# Fitting a helical minibinder to a DUF59 domain

A phenylalanine sits on a helix of this target, a DUF59 domain-containing protein from Actinomycetota, with a leucine and a methionine on the preceding turns. Together they form a greasy strip, flanked by acidic side chains and proline-bearing loops. A 63-residue minibinder lays two helices across this site.

Target sequence: MAENVTLTTKGSGDSESEDQEIIGIVWSTLSQVYDPELGIDLVSLGLIYDVSKDGDTVNIKMTLTTPGCPASENLPDMAQLSVSFALKDRAKVNLDVVWDPPWDVSMMNPDTAMGLGF

Starting binder: SPEAALAADIAEFRRLAQRVVERRAREIGPGDPERIRRLREFFAQDFLNIAAFMVREFRRRNQ

In silico complex, binder last:
């Protein structure tokens, strides 16, 4: 009886712990994907609007700094590929490019913005 | 070995990236060679960035 208190707590938290690990891997992976025009990673630029998990699917919402920019057209495909590879068969990845709200420089990580002189 | 497993993962990622590039290049078509060149350069650079990250993470875990 006394030795199983930890098991009860562990049992109730297992799927949340797996989801948090998966979401963490997604954020870490996206921080290694770089915008080719600015040379700054997607997370520091503030291009990743949401990462969530619903069942076996991770949903990513991202934007681009400029709609229709040829330099950035391949970012969504690369982000999708990189995250899908990092997760293997642990989750499916759905990545949507969204335009609302429009991106602006205030969405950058503050330390990154200061390094660029903003 | 852990080093061999890392090398295999990097090689697998490279093959997957090449398949995405080839599919996208077919969708773009031969009429826009500059767009295809940008596609190849972008994925090659991103592969190097991700591979470097995988090596750094491996070294950090095995310190």
């Amino acid at each position: 009886m006394a030795e199983n208190v930890t098991l009860t707590t562990k049992g109730s938290g297992d799927s949340e712990s797996e989801d948090q690990e998966i979401i963490g891997i997604v954020w870490s992976t996206l921080s290694q994907v770089y915008d080719p025009e600015l040379g700054i990673d997607l997370v520091s630029l503030g291009l990743i609007y949401d990462v969530s998990k619903d069942g076996d699917t991770v949903n990513i919402k991202m934007t681009l700094t400029t709609p229709g920019c040829p330099a950035s057209e391949n970012l969504p495909d690369m982000a999708q590929l990189s995250v899908s590879f990092a997760l293997k068969d642990r989750a499916k990845v759905n990545l949507d490019v969204v335009w609302d709200p429009p991106w602006d420089v205030s969405m950058m990580n503050p330390d990154t913005a200061m390094g660029l002189g903003f | 070995s852990p080093e061999a497993a890392l090398a295999a993962d990097i090689a697998e990622f490279r093959r997957l990236a090449q398949r995405v590039v080839e599919r996208r290049a077919r969708e773009i078509g031969p009429g826009d060679p500059e767009r295809i060149r940008r596609l190849r350069e972008f994925f090659a650079q991103d592969f190097l960035n991700i591979a470097a990250f995988m090596v750094r993470e491996f070294r950090r875990r095995n310190q």

The structures and the shifts in binding described here are computed by a model, not measured. Each mutant changes the binder and is compared with the baseline, the best design up to that point.

## The first helix and the strip from L81 to F85

The first mutant is F13V, and predicted binding is sharply reduced. The binder's F13, on its first helix, rests against the target's L81, S82 and F85. Valine is hydrophobic too, but probably too short to span that surface, and the model no longer settles on a reliable complex.

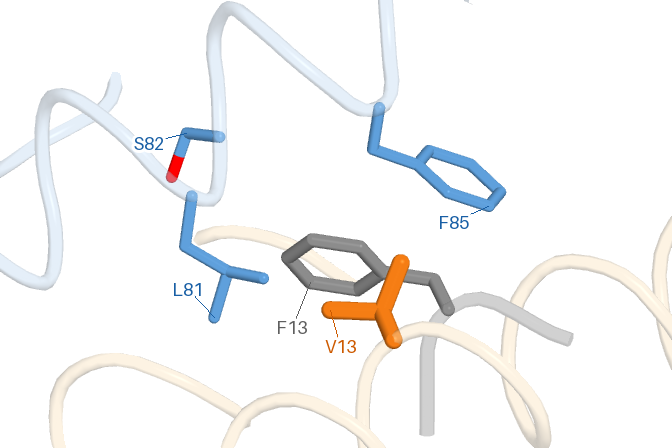
F13V beside the target's L81, S82 and F85, with the old side chain in gray, the new one in orange and target residues in blue. Dashes in these pictures mark polar contacts in a single prediction; a bond that most other predictions lack is treated as absent in the text.

F13M/F43H also reduces predicted binding greatly. F13 becomes a flexible chain, while F43, which touches the target's N74, M78 and L81 from the second helix, becomes a smaller, more polar ring. The placement of the binder is uncertain, and the loss cannot be assigned to either change.

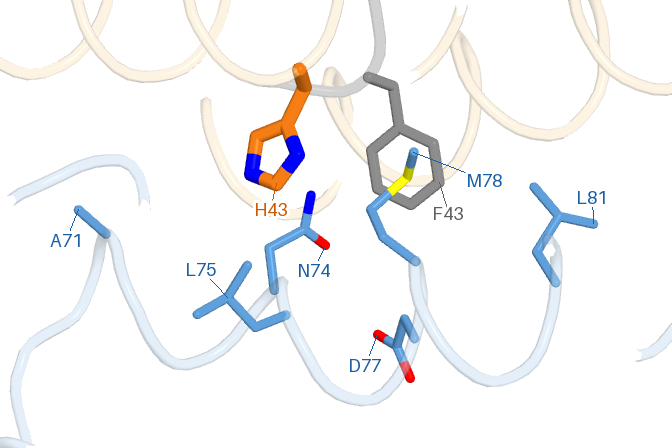
The F43H change, with the target's N74, M78 and L81 among the residues shown.

With E12W, predicted binding is reduced. The binder's E12 lies against the target's F85 and forms a salt bridge with K88. Tryptophan gives up that charge and adds bulk. Either could matter, but there is no dependable structure to check.

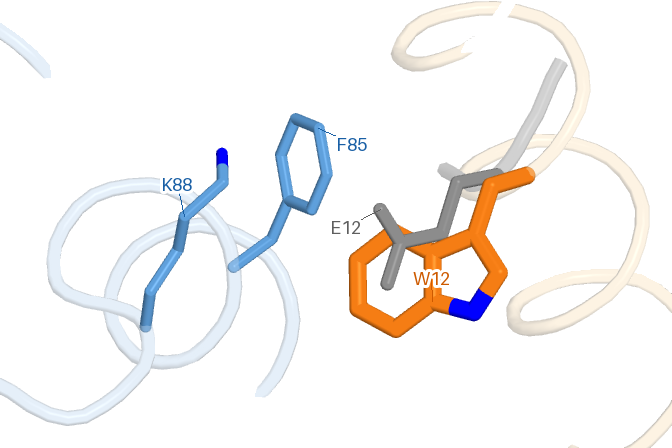
E12W next to the target's F85 and K88.

F13K leaves predicted binding much reduced, again without a trustworthy arrangement of the chains. Lysine would bring a charge to where the ring met the target's L81 and F85, and nonpolar neighbors offer little in return for the water a charged group must shed.

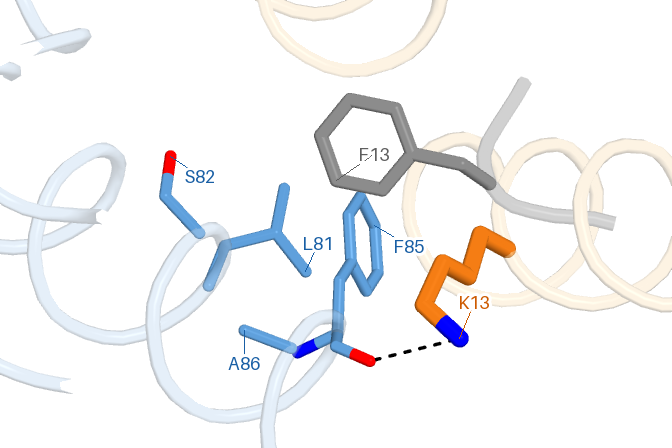
F13K with the target's L81, S82, F85 and A86.

Next is A17E, which improves predicted binding and joins the baseline. Alanine, a turn along from the binder's F13, only grazes the target's L81, whereas glutamate makes real contact. Its methylene groups can plausibly lie against the leucine while its charged tip stays in water.

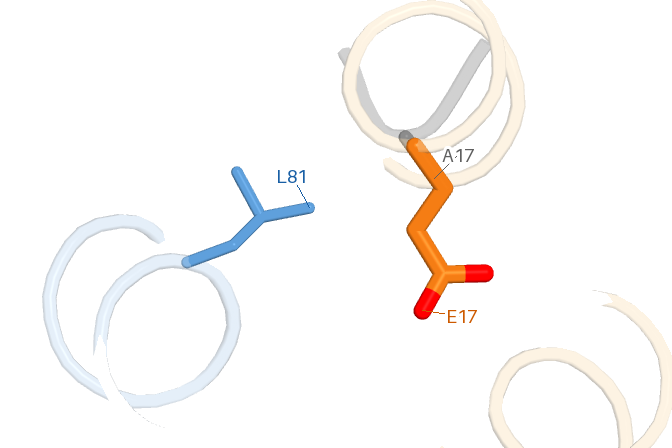
A17E alongside the target's L81.

For F13I, predicted binding is heavily reduced, and the model cannot place the binder with any certainty. Isoleucine is larger than valine but still lacks a broad, flat face. Hydrophobicity alone does not appear to replace the ring against the target's L81, S82 and F85.

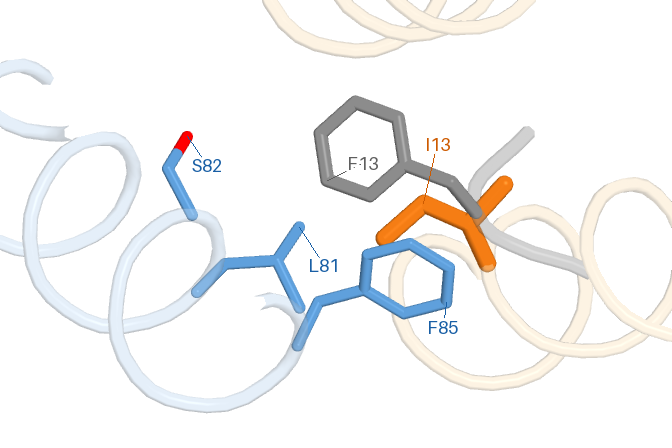
F13I facing the target's L81, S82 and F85.

## The second helix, from E73 to Y34

R35Q reduces predicted binding. The binder's R35, on the second helix, forms a salt bridge with the target's E73. Glutamine is shorter and neutral and keeps no lasting contact with the target, so the missing charge pair is the likely cost.

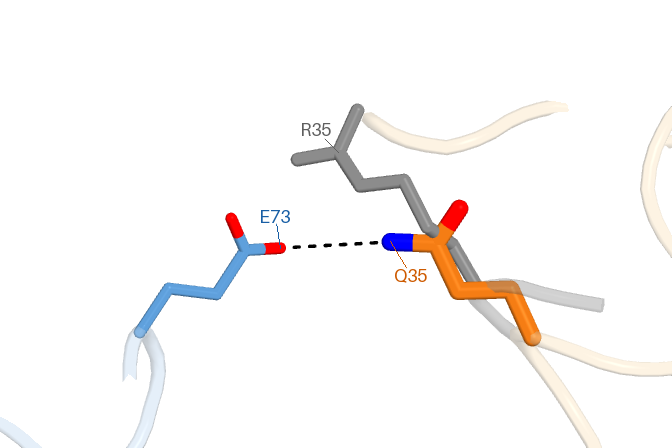
R35Q near the target's E73.

In F13L/R35Q, predicted binding is reduced by a wide margin. The bridge to E73 is gone again, and leucine holds on to the target's F85 but not L81 or S82. Since R35Q alone costs less, the leucine probably adds a penalty of its own.

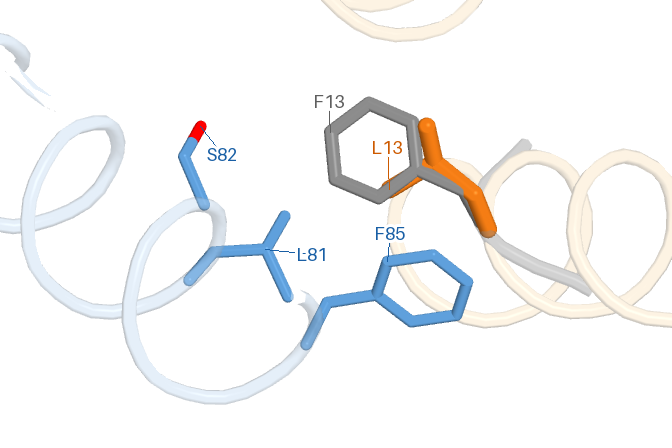
The F13L change, with the target's L81, S82 and F85.

D46Q greatly improves predicted binding and is carried forward. The binder's D46, midway along the second helix, touches the target's M78. Glutamine keeps that contact and adds a hydrogen bond to the backbone of the target's Y34. It is longer than aspartate, can donate hydrogen bonds and puts no charge beside the methionine, all of which may help.

The surroundings shift too. The binder's F13 trades the target's S82 for M78, while its D9 loses a salt bridge to K88 and its R24 loses a hydrogen bond to N74.

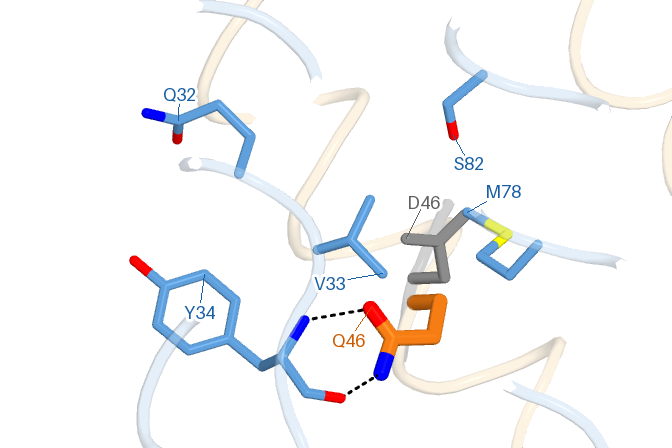
D46Q among the target's Q32, V33, Y34, M78 and S82.

## The polar rim and the loop at P70

Predicted binding is reduced by R24H. From the first helix, the binder's R24 forms salt bridges with the target's E73 and D77. Histidine, shorter and mostly uncharged, manages only a hydrogen bond to D77. Small contacts come and go elsewhere, but this acidic pair seems to prefer a long, positive partner.

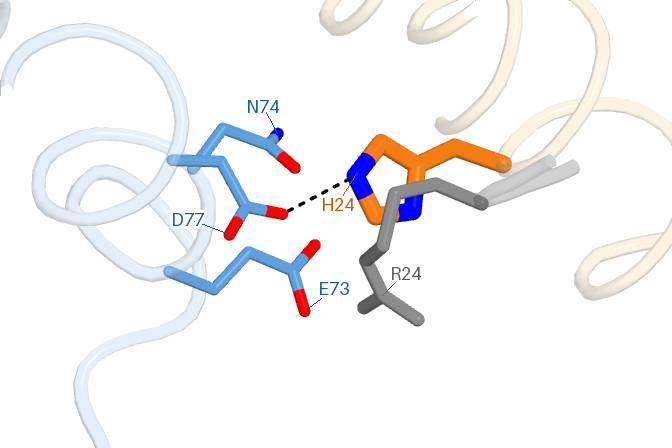
R24H with the target's E73, N74 and D77.

R56E leaves predicted binding essentially unchanged, so the baseline keeps its arginine. The binder's R56, far along the second helix, hydrogen bonds to the target's Q32, and glutamate finds no regular partner. That bond apparently contributes little, perhaps because water can substitute for it.

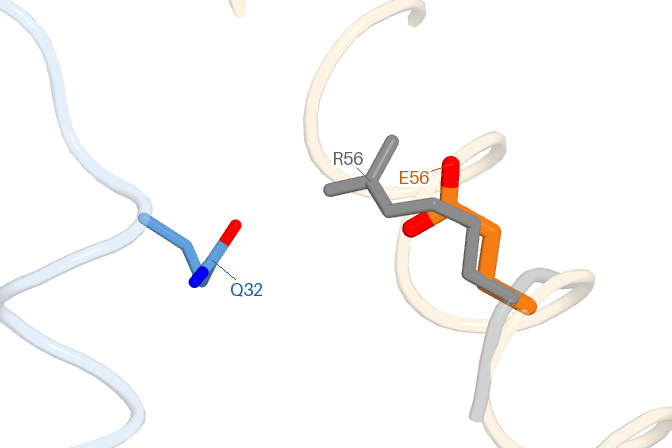
R56E near the target's Q32.

With R38I, predicted binding is improved, and the isoleucine stays. The binder's R38 touches the target's P70 and forms a salt bridge with E73, while isoleucine keeps only the proline contact. A compact nonpolar group may suit the proline ring better. The lost bridge may also be redundant, since the binder's R24 and R35 already pair with E73.

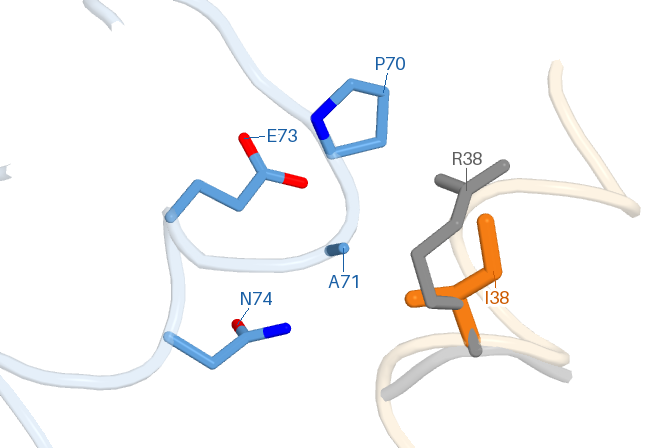
R38I beside the target's P70, A71, E73 and N74.

R35M reduces predicted binding. Methionine reaches the target's P70 but gives up the salt bridge with E73, and the binder's R24 fits less closely against D77. As with glutamine, a neutral side chain does not seem to make up for the charge at position 35.

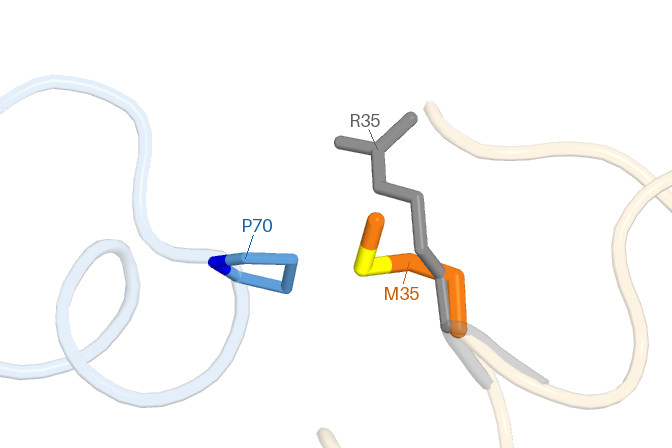
R35M near the target's P70, with the old binder superimposed on the new pose.

## Between the helices and around M78

The pair V21I/L39M improves predicted binding, and both changes enter the baseline. Position 21, on the first helix, has no consistent target contact with either side chain. On the second helix, leucine only brushes the target's N74, whereas methionine settles against it. The binder's R24 also regains its hydrogen bond to N74, though it lies less closely against D77. Methionine's reach is a tempting explanation, but isoleucine could help within the binder, and neither is tested alone.

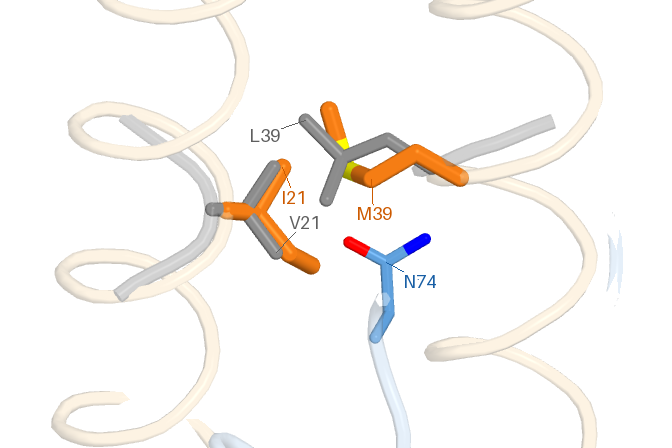
The V21I/L39M mutant, with the target's N74.

F13Y reduces predicted binding. The binder's F13 now touches the target's M78, L81 and F85, and tyrosine keeps L81 and F85 but loses M78. Its hydroxyl may fit poorly in this nonpolar spot. The first helix also adjusts, bringing the binder's E27 near the like charge of the target's D77.

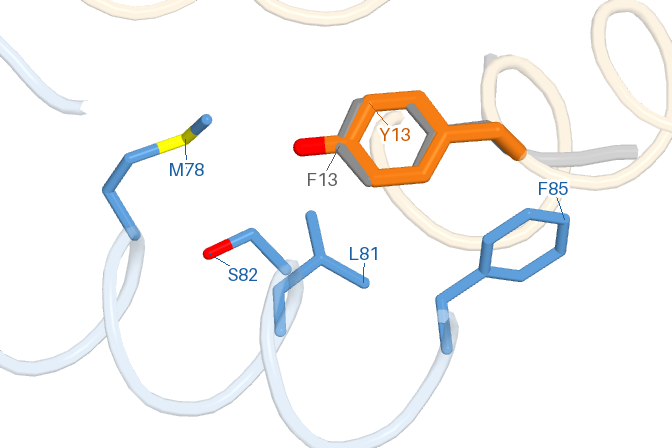
F13Y among the target's M78, L81, S82 and F85.

For R35F/F42W, predicted binding is strongly reduced. Phenylalanine at 35 meets the target's P70 and A71 in place of the bridge to E73. The binder's F42 nestles among the target's P36, N74, L75 and M78, but tryptophan retains only P36, suggesting it is too large. The binder's R24 also loses E73, and its I38 loses P70. Either change, or both, could be responsible.

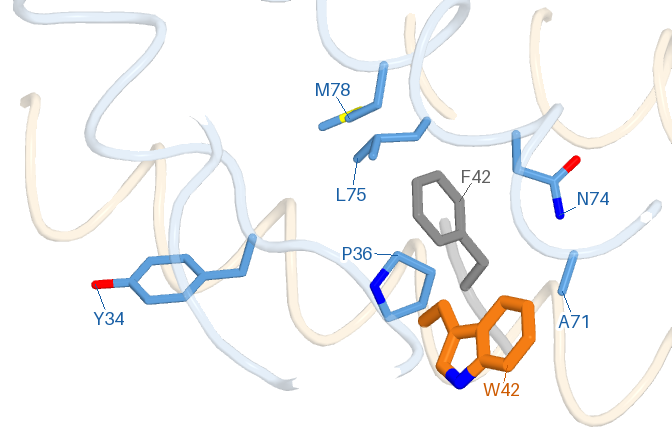
The F42W change, with the target's P36, N74, L75 and M78 among the residues drawn.

Q46V leaves predicted binding far below the baseline. Valine still touches the target's M78 but cannot hydrogen bond to the Y34 backbone. Both aspartate and valine lack this bond and fare much worse than glutamine, which suggests the amide matters more than simply being uncharged.

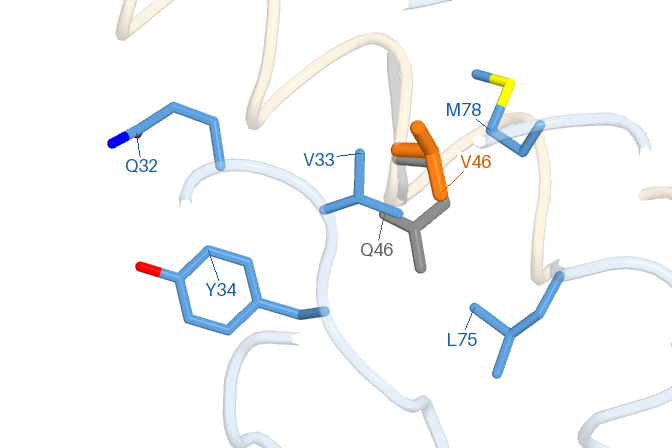
Q46V with the target's Q32, V33, Y34, L75 and M78.

With F42L, predicted binding is reduced. Leucine keeps the target's P36 and picks up A71, but lets go of N74, L75 and M78, and the binder's F13 loses M78 as well. Phenylalanine seems to fill this space in a way that neither leucine nor tryptophan does.

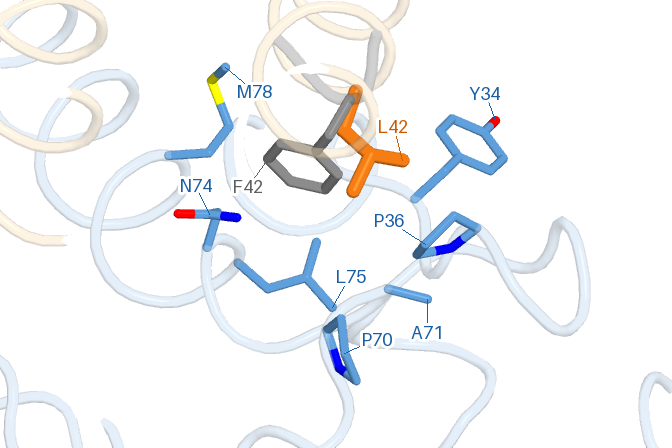
F42L amid the target's P36, A71, N74, L75 and M78.

E12V/R24Y reduces predicted binding severely. It replaces the binder's glutamate beside the target's F85, along with the arginine that bridges to E73 and D77 and hydrogen bonds to N74. Single changes at each position were already costly, but with no reliable complex and both changed together, their shares remain unknown.

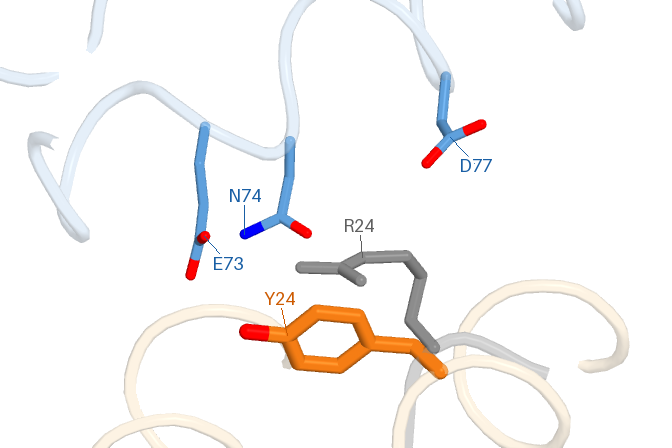
The R24Y change near the target's E73, N74 and D77, with the mutant superimposed on the earlier design's pose.

## What the target wants

The best design is A17E/V21I/R38I/L39M/D46Q. Its predicted binding is greatly improved over the start, and its interface is modelled with confidence.

Final binder: SPEAALAADIAEFRRLEQRVIERRAREIGPGDPERIRIMREFFAQQFLNIAAFMVREFRRRNQ

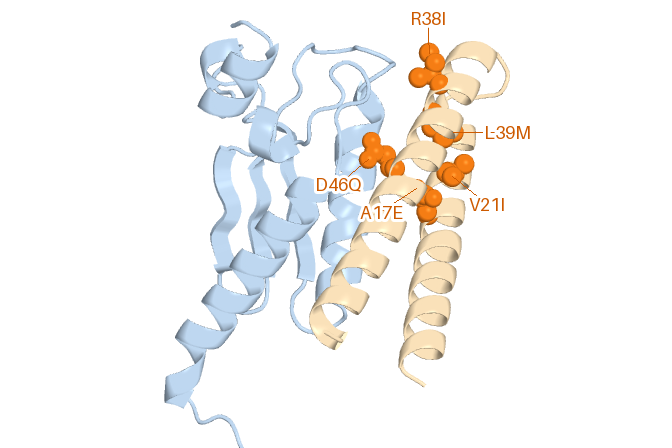
The whole final complex, with the target in pale blue, the binder in pale orange and the side chains that differ from the start as orange spheres.

The predictions favor phenylalanine at binder position 13, against the target's M78, L81 and F85, and at 42, among P36, N74, L75 and M78. They also favor glutamine at 46, which reaches the target's Y34 backbone, and arginines at 24 and 35 facing the acidic patch of E73 and D77.

Around these anchors, the model prefers glutamate at binder position 17 against the target's L81, isoleucine at 38 against P70, and I21 together with M39. The binder's E12 and F43 are worth keeping on thinner evidence, while position 56 tolerates a charge reversal.

The changes to avoid, by these predictions, are aliphatic, charged or hydroxyl-bearing replacements for the binder's F13, a smaller or bulkier residue at 42, loss of the amide at 46, and neutral side chains at 24 or 35.